# A nanobody against a Thermoprotei 4Fe-4S domain-containing protein

How does a binder grip a surface where hydrophobic side chains lie among charged and polar ones? Covering the former is favorable, but burying the latter costs them their water unless the binder supplies new partners. This site, a set of strands and neighboring loops on a 4Fe-4S domain-containing protein from Thermoprotei, poses that problem.

Target sequence: MKAGIVNDFKIRVTSSKCPLPRFSITIEALSPEPLGDAVKILAFKFPPSKAIYSQEQRAVTLRIFDRMIGIYENGLITFCAENLEEAKNLLKKIVKIIREAQKEAIVKGVPDIRELEKWSKLNPLELYNYLPKANCGKCGEKTCIAFAAKVLSGEKKLEDCNLLRENKYSNLVKKMIEKYGNRIVEALGWKKITY

Starting nanobody: QVQLVESGGGLVQAGGSLRLACIASGRTSSLYAMAWFRQAPGKEREFVAAIRLSFGLQYYGESVKGRFTISRDNAKNTVYLQMNRLKPEDTAVYFCAATDIPGLKLRSESFYNFWGQGTQVTVSS

Predicted complex (target, then binder):
Amino acid sequence: MKAGIVNDFKIRVTSSKCPLPRFSITIEALSPEPLGDAVKILAFKFPPSKAIYSQEQRAVTLRIFDRMIGIYENGLITFCAENLEEAKNLLKKIVKIIREAQKEAIVKGVPDIRELEKWSKLNPLELYNYLPKANCGKCGEKTCIAFAAKVLSGEKKLEDCNLLRENKYSNLVKKMIEKYGNRIVEALGWKKITY
Amino acid sequence: QVQLVESGGGLVQAGGSLRLACIASGRTSSLYAMAWFRQAPGKEREFVAAIRLSFGLQYYGESVKGRFTISRDNAKNTVYLQMNRLKPEDTAVYFCAATDIPGLKLRSESFYNFWGQGTQVTVSS
């Protein structure tokens, strides 16, 4: 059995079978401690189409790095890889993402199931209701509805709309926060520049 | 191919214990995970417990957490379910399940492609 350690995570080749035909092996890696509810934060660090939390499985599934990556609350990480060396390099990147989520859990707390559901169901038409609808094009998109779609795909940040930063439109963001909460609005790329 | 045979079911009084065993035969070296599910009369099949064979990580349904323990004996290709503090609500047919295909959804019955015939557990009050 091929094995190793990356940033205190144990890593093993657990099968020569992989559901994705592009890759040769299945990898399991294990955190030295359970990851807990911080795993839920990972659902907000990527577009809703690329990150799904499952309460049934107590895990998030990420569609990143050209594959499906499972991250469990008990500390298990699973993914397909070409070989163990590629898997170790990928795990280094995954561990960094996890540690950032753990820091966020300390600062902002852990999202509840309602927040996760709101995030997974958010669509461009709902987001569009909170945009200026000026279709000014300054964000690089021809229309505000196109901008909304790009924000939800992760190609644009909400703060890329300069009009939303102006006093005239400040109530739109306020209403968005009232509807969805701070976590979702920040996940859409709205961060105030306080310094 | 993999065949699974359960044993250890029976009648037990509430508060008692039973130990179920699931013996795997055939191409067992490729197994990724094994699990227990149960089905009470008139109810849907329910996840009870699972074990990932690589690190031996254990998974439990909420209704059995703290009372049931899944374990394995690699020398005998056997997975056990130790059931303690049994309640009448635990009465069901218990099925052993296994898969040789890696994945994330250990609590889902569709994840498992090999199934035993089941063993009856009856808990009397």
């Amino acid at each position: 059995m091929k094995a190793g350690i990356v940033n205190d995570f144990k890593i093993r080749v657990t099968s020569s079978k992989c559901p994705l035909p592009r890759f040769s092996i299945t990898i399991e890696a294990l955190s030295p401690e359970p990851l807990g509810d911080a795993v839920k934060i990972l659902a907000f660090k990527f577009p809703p189409s690329k990150a799904i939390y499952s309460q049934e499985q107590r895990a998030v599934t990420l569609r990143i790095f050209d594959r499906m990556i499972g991250i469990y609350e008990n500390g298990l990480i699973t993914f397909c890889a070409e070989n163990l060396e590629e898997a170790k390099n990928l795990l280094k990147k995954i561990v960094k993402i996890i540690r950032e989520a753990q820091k966020e859990a300390i600062v902002k707390g852990v999202p509840d199931i309602r927040e996760l559901e709101k995030w997974s169901k958010l669509n461009p038409l709902e987001l569009y209701n909170y945009l200026p609808k000026a279709n000014c094009g300054k964000c690089g998109e021809k229309t505000c509805i196109a901008f909304a779609a790009k924000v939800l795909s992760g190609e644009k940040k909400l703060e890329d709309c300069n009009l939303l930063r102006e006093n005239k439109y400040s109530n739109l963001v306020k209403k968005m926060i009232e509807k969805y909460g701070n976590r979702i609005v920040e996940a859409l790329g709205w961060k105030k520049i306080t310094y | 191919q993999v065949q699974l045979v359960e044993s250890g079911g029976g009648l037990v009084q509430a508060g008692g214990s039973l130990r179920l065993a699931c013996i795997a035969s055939g191409r067992t070296s490729s197994l990724y995970a094994m699990a227990w599910f149960r089905q009470a009369p008139g109810k849907e099949r329910e996840f009870v417990a699972a074990i990932r064979l690589s690190f031996g990580l254990q998974y439990y349904g909420e209704s059995v957490k703290g009372r049931f323990t899944i374990s394995r004996d690699n020398a005998k290709n056997t997975v056990y379910l130790q059931m303690n503090r049994l309640k009448p609500e635990d009465t069901a047919v218990y099925f052993c399940a296994a898969t040789d295909i890696p994945g994330l959804k250990l609590r889902s019955e569709s994840f498992y492609n090999f199934w035993g015939q089941g063993t009856q557990v009856t808990v009397s009050s």

All structures and binding outcomes here are computed predictions, not measurements. Numbering runs sequentially along each chain, without an antibody numbering scheme. Each mutant is built on and compared with the current lead, initially the starting nanobody. Substitutions are always in the binder.

## CDR3 and CDR1 against the strands and loops

The first mutant combines P102->A and L104->T in CDR3, and it ranks better. Binder P102 rested against target K17 and T26; alanine keeps the T26 contact and adds a main-chain hydrogen bond with K17, as does binder D100. Threonine at 104 retains leucine's contacts with target Y72 but leaves T61 and G70. Removing proline may free the loop to pair its backbone, though this mutant cannot apportion credit. Both substitutions carry forward.

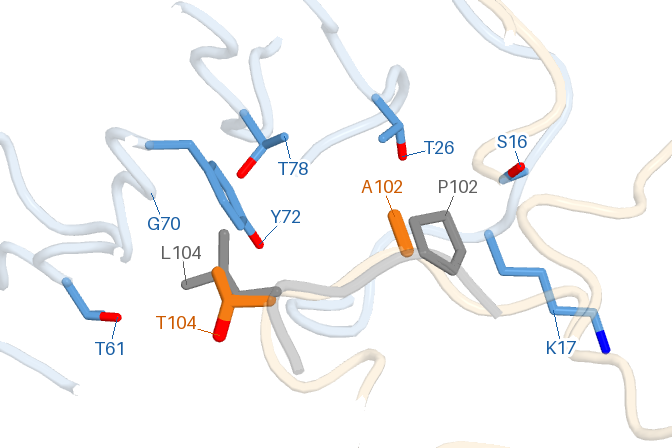
P102->A and L104->T near target K17, T26, T61 and Y72, with old side chains gray, new ones orange and target residues blue. The close-ups each come from a single predicted structure, whose polar contacts are dashed; the description keeps to bonds found in a majority of the models.

With Y32->K in CDR1 and R107->D in CDR3, computed binding goes down. Binder Y32 hydrogen-bonded to target E28, and binder R107 to the backbone of target E56. The mutant cannot be placed reliably, so its contacts are unknown. Aspartate beside the acidic E56 could be unfavorable, but either substitution may be responsible.

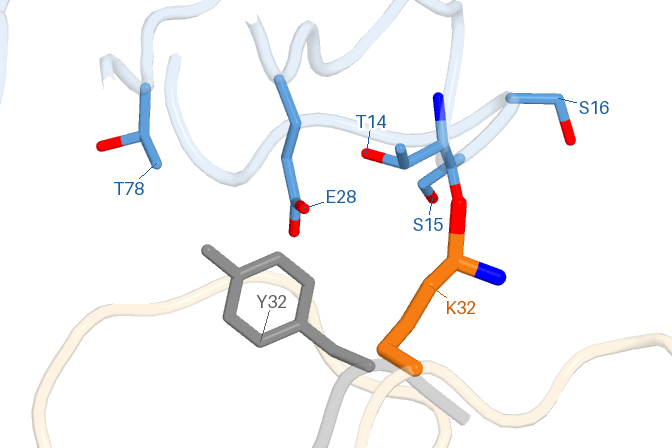
Y32->K near target T14, S16, E28 and T78.

L106->T, in CDR3, is predicted to be beneficial. Leucine offered only a backbone hydrogen bond to target Q57. Threonine keeps it and adds a hydrogen bond to target Y72, while binder S108 gains one to Q57. A small hydroxyl-bearing residue seems to suit this polar spot, and the mutant becomes the current lead.

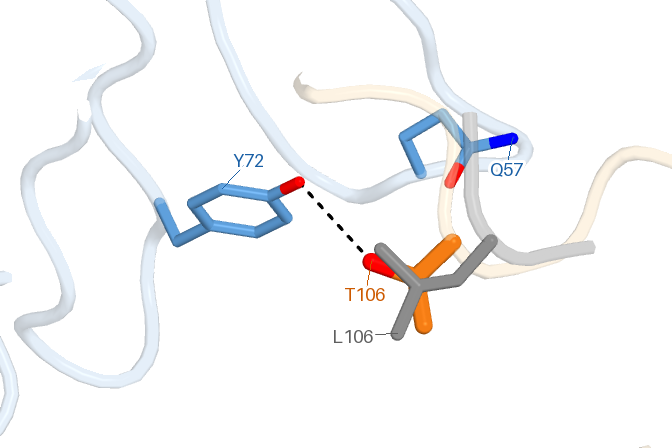
L106->T beside target Q57 and Y72.

## CDR2 and its CDR3 neighbors

Pairing L57->M in CDR2 with D100->W in CDR3 is expected to reduce affinity greatly. Binder L57 lay against target L30 and L76, and binder D100 formed a salt bridge and a main-chain hydrogen bond with target K17. No trustworthy complex emerges. Tryptophan cannot replace the charge pair, a plausible cause, although methionine's part is unresolved.

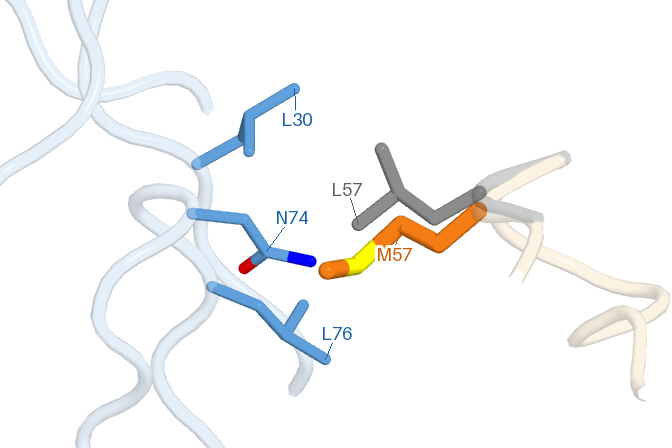
L57->M near target L30, N74 and L76, with the mutant laid onto the earlier design's pose.

The CDR2 mutant R52->N ranks better. Arginine formed a salt bridge with target E28 and touched Y72 and L76; asparagine simply hydrogen-bonds to E28. Binder S54 now also bonds to E28, binder F55 reaches target L76, and the backbone bond to target Y72 passes from binder T104 to G103. The shorter side chain may let its neighbors settle, outweighing the lost salt bridge. N52 joins the current lead.

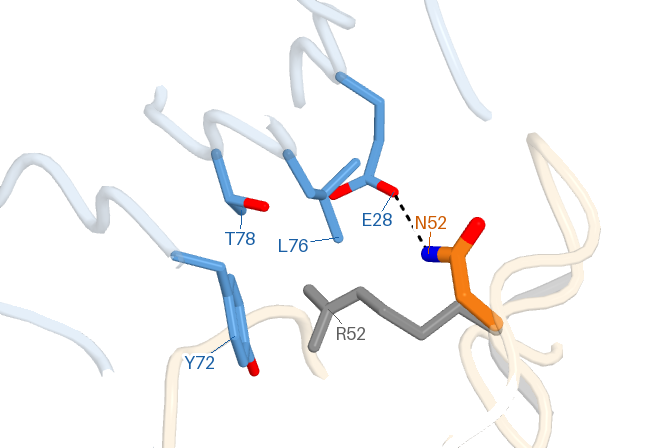
R52->N among target E28, Y72, L76 and T78.

S108->T, in CDR3, is predicted to be neutral. Either hydroxyl hydrogen-bonds to target Q57, so the extra methyl apparently adds little. Binder Y32 loses its bond to target E28 without evident cost. The current lead stays.

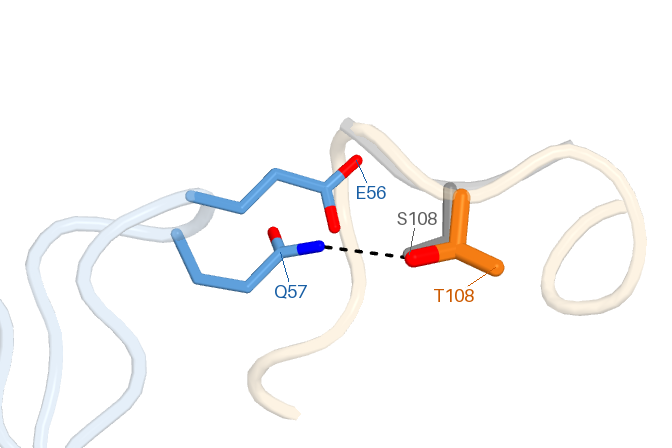
S108->T near target E56 and Q57.

Computed binding holds steady with N52->H and K105->Y together, and neither is adopted. Histidine preserves the hydrogen bond to target E28 and adds contact with L76, so it appears able to do asparagine's job. At CDR3 position 105, both lysine and tyrosine only graze target Q57 and Y72.

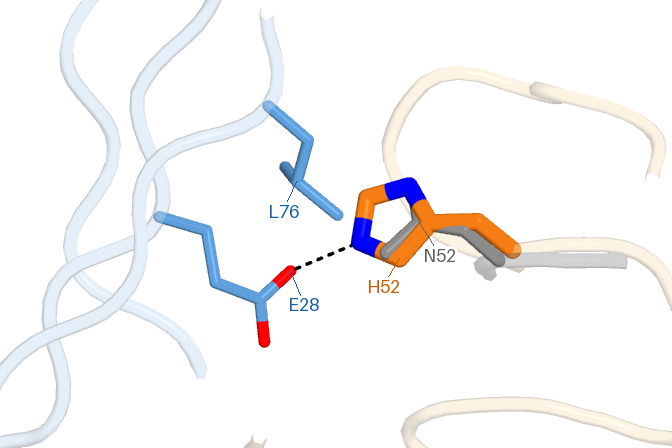
N52->H beside target E28 and L76.

Q58->T, in CDR2, ranks about the same and is left behind. Neither side chain makes lasting contact with the target, which probably explains the indifference.

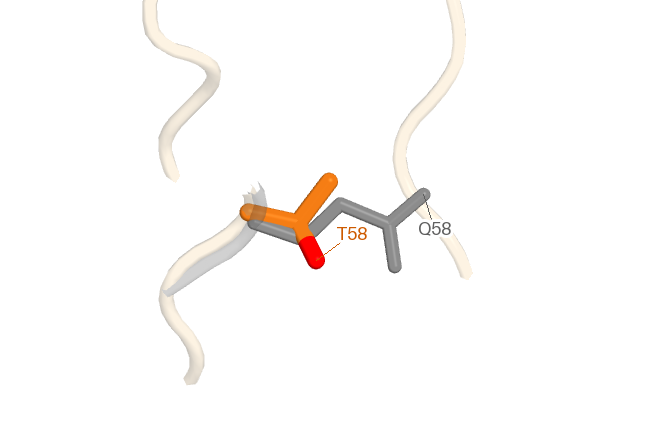
Q58->T, with no target residue close enough to draw.

Combining T99->V and S108->T in CDR3 also leaves computed binding about level. Position 99 has no persistent target contact as either residue, and T108 again keeps the bond to target Q57. Binder Y32 and S54 both lose hydrogen bonds to target E28, suggesting that these are dispensable. The current lead is unchanged.

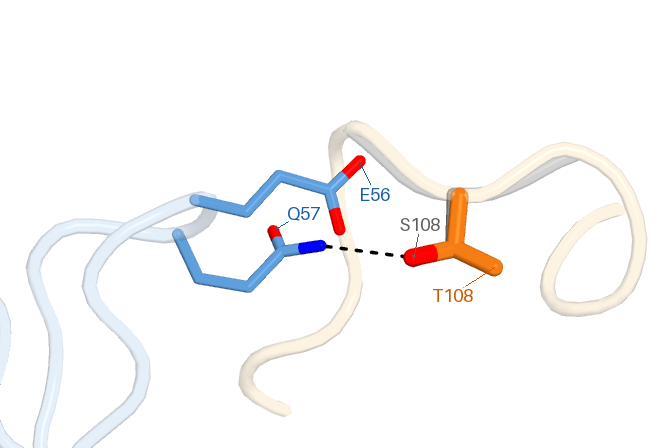
S108->T alongside target E56 and Q57.

N52->S is predicted to be strongly deleterious. Asparagine hydrogen-bonded to target E28, whereas serine holds no stable contact, and binder S54 stops packing against E28. Arginine, asparagine and histidine all reach this carboxylate; serine is probably too short.

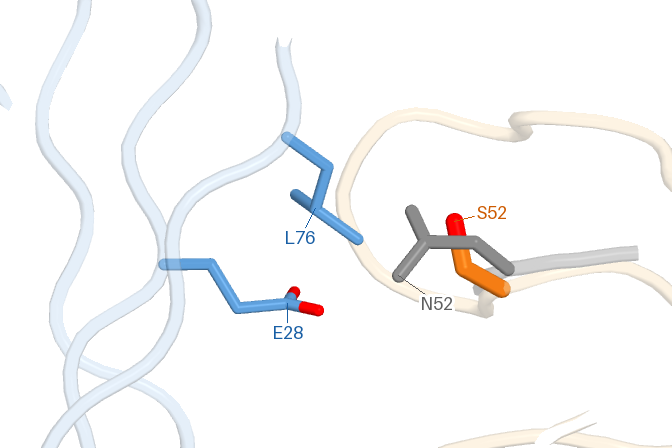
N52->S near target E28 and L76.

## CDR1 and CDR3 around the target's K17 loop

S30->E, in CDR1, is expected to leave affinity much the same, and is not kept. Its hydrogen bond to target S16 uses the binder's backbone, which glutamate supplies equally well. Elsewhere, target R58 gains a salt bridge with binder E62 but also nears the positive binder residues K65 and R107, effects that may cancel.

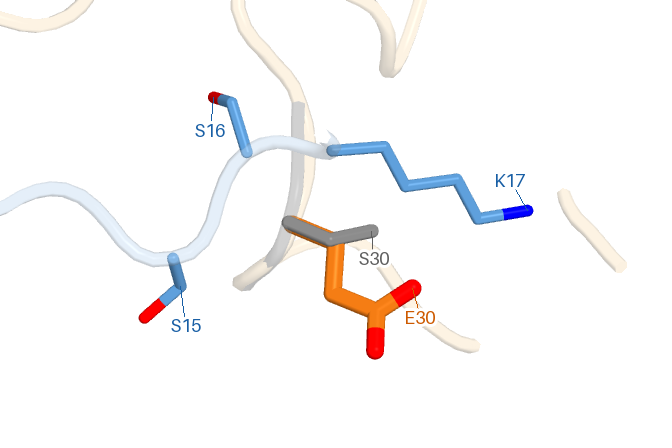
S30->E near target S15, S16 and K17.

With T99->V and I101->Q in CDR3, computed binding goes up. Isoleucine touched target K17 and P19; glutamine touches only P19, and V99 remains out of steady contact. Binder Y32 leaves target S16 and its E28 hydrogen bond, and settles with binder A102 against target T78. Binder T106 gains a backbone bond to target Y72. The earlier neutral pair containing T99->V points toward glutamine, perhaps acting by repositioning the loop, but neither substitution is tested alone. Both enter the current lead.

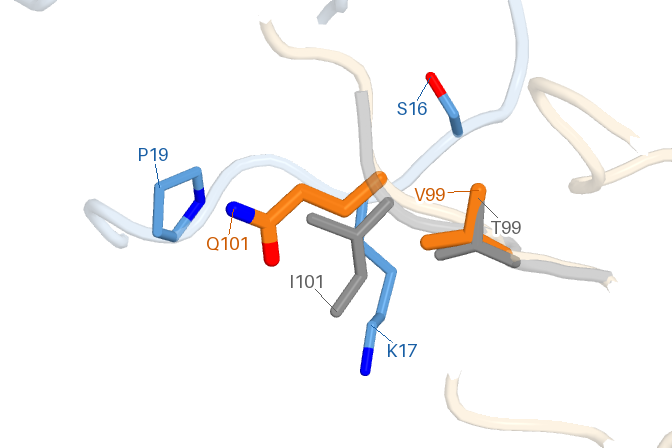
T99->V and I101->Q near target S16, K17 and P19.

## The contacts around target Q57, Y72 and E28

R107->P ranks far worse. Proline still touches target E56 and Q57, but arginine's hydrogen bonds to both disappear, as do binder T106's backbone bonds to target Q57 and Y72. With no amide hydrogen and a restrictive ring, proline probably disrupts this whole stretch of CDR3.

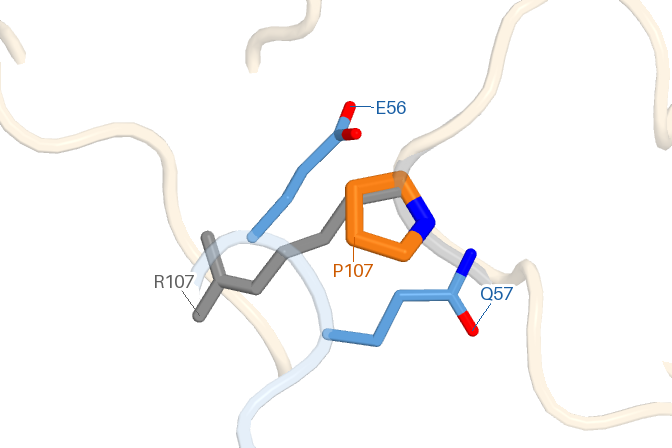
R107->P against target E56 and Q57.

Y32->R with T106->K is expected to reduce affinity sharply. Arginine trades tyrosine's packing on target E28 and T78 for a salt bridge with E28 and contacts with T14 and S16. Lysine still hydrogen-bonds to target Q57 and Y72 but loses the backbone bond to Y72, and binder Q101 leaves target P19. The contacts do not clearly explain so large a drop, and neither substitution can be singled out.

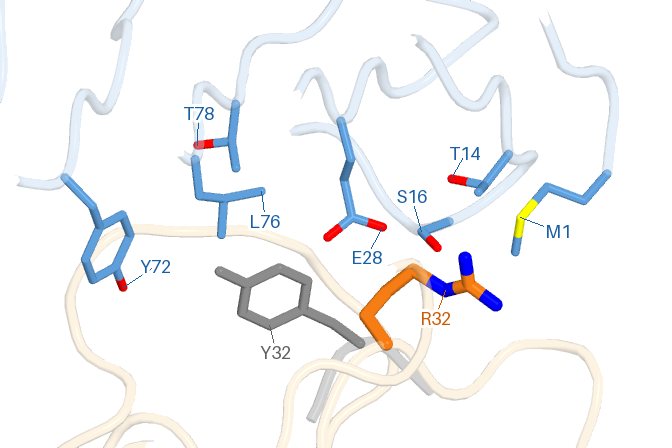
Y32->R near target T14, S16, E28 and T78.

Computed binding falls steeply with the reversion T104->L. Both residues lie against target A59, G70 and Y72, but leucine merely touches target T61, where threonine now makes a hydrogen bond. Binder Y32 and A102 also leave target T78. This isolates threonine's value in the current lead, plausibly a combination of compact size and a hydroxyl.

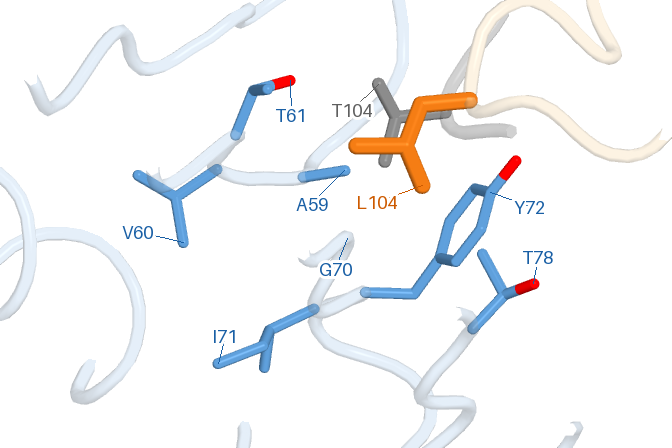
T104->L among target A59, T61, G70 and Y72.

T106->G is predicted to be deleterious. Glycine retains the backbone bond to target Q57 but loses threonine's bonds to Y72, and may also loosen the loop. Like leucine, it leaves Y72 without a partner from this position.

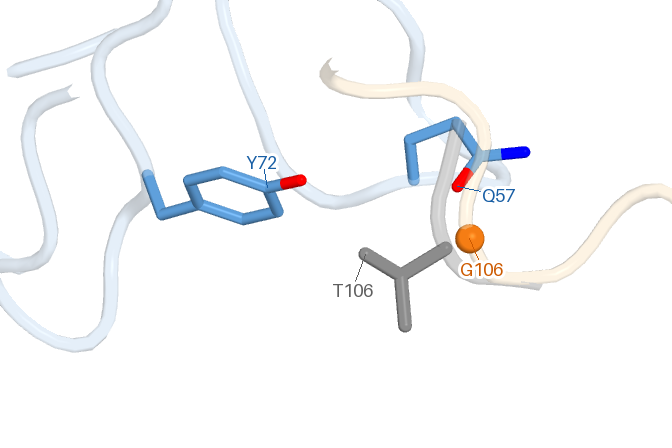
T106->G beside target Q57 and Y72.

## The whole interface

The best design carries R52->N, T99->V, I101->Q, P102->A, L104->T and L106->T. It ranks far better than the start, and its predicted interface is confident.

Final nanobody: QVQLVESGGGLVQAGGSLRLACIASGRTSSLYAMAWFRQAPGKEREFVAAINLSFGLQYYGESVKGRFTISRDNAKNTVYLQMNRLKPEDTAVYFCAAVDQAGTKTRSESFYNFWGQGTQVTVSS

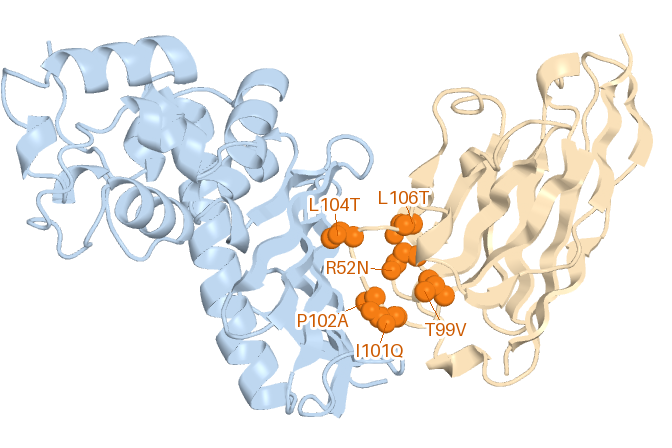
The final complex, target pale blue and binder pale orange, with side chains that differ from the start as orange spheres.

The predictions favor compact, polar side chains at the center of this interface. Binder position 52 needs a hydrogen-bond donor that reaches target E28, such as asparagine or apparently histidine. Threonine suits position 104, facing target T61, and position 106, facing target Y72. Positions 106 and 107 need a backbone able to bond with target Q57.

Around this center, the favored designs keep binder F55 and L57 on target L30 and L76, binder Y32 over target E28, and binder D100 paired with target K17, although none is tested by a single substitution. Binder positions 30, 58 and 108 tolerate the changes tried.

The predictions argue against serine at 52, leucine at 104, leucine or glycine at 106 and proline at 107. Positive charge at 32 is also suspect, though it appears only alongside other substitutions.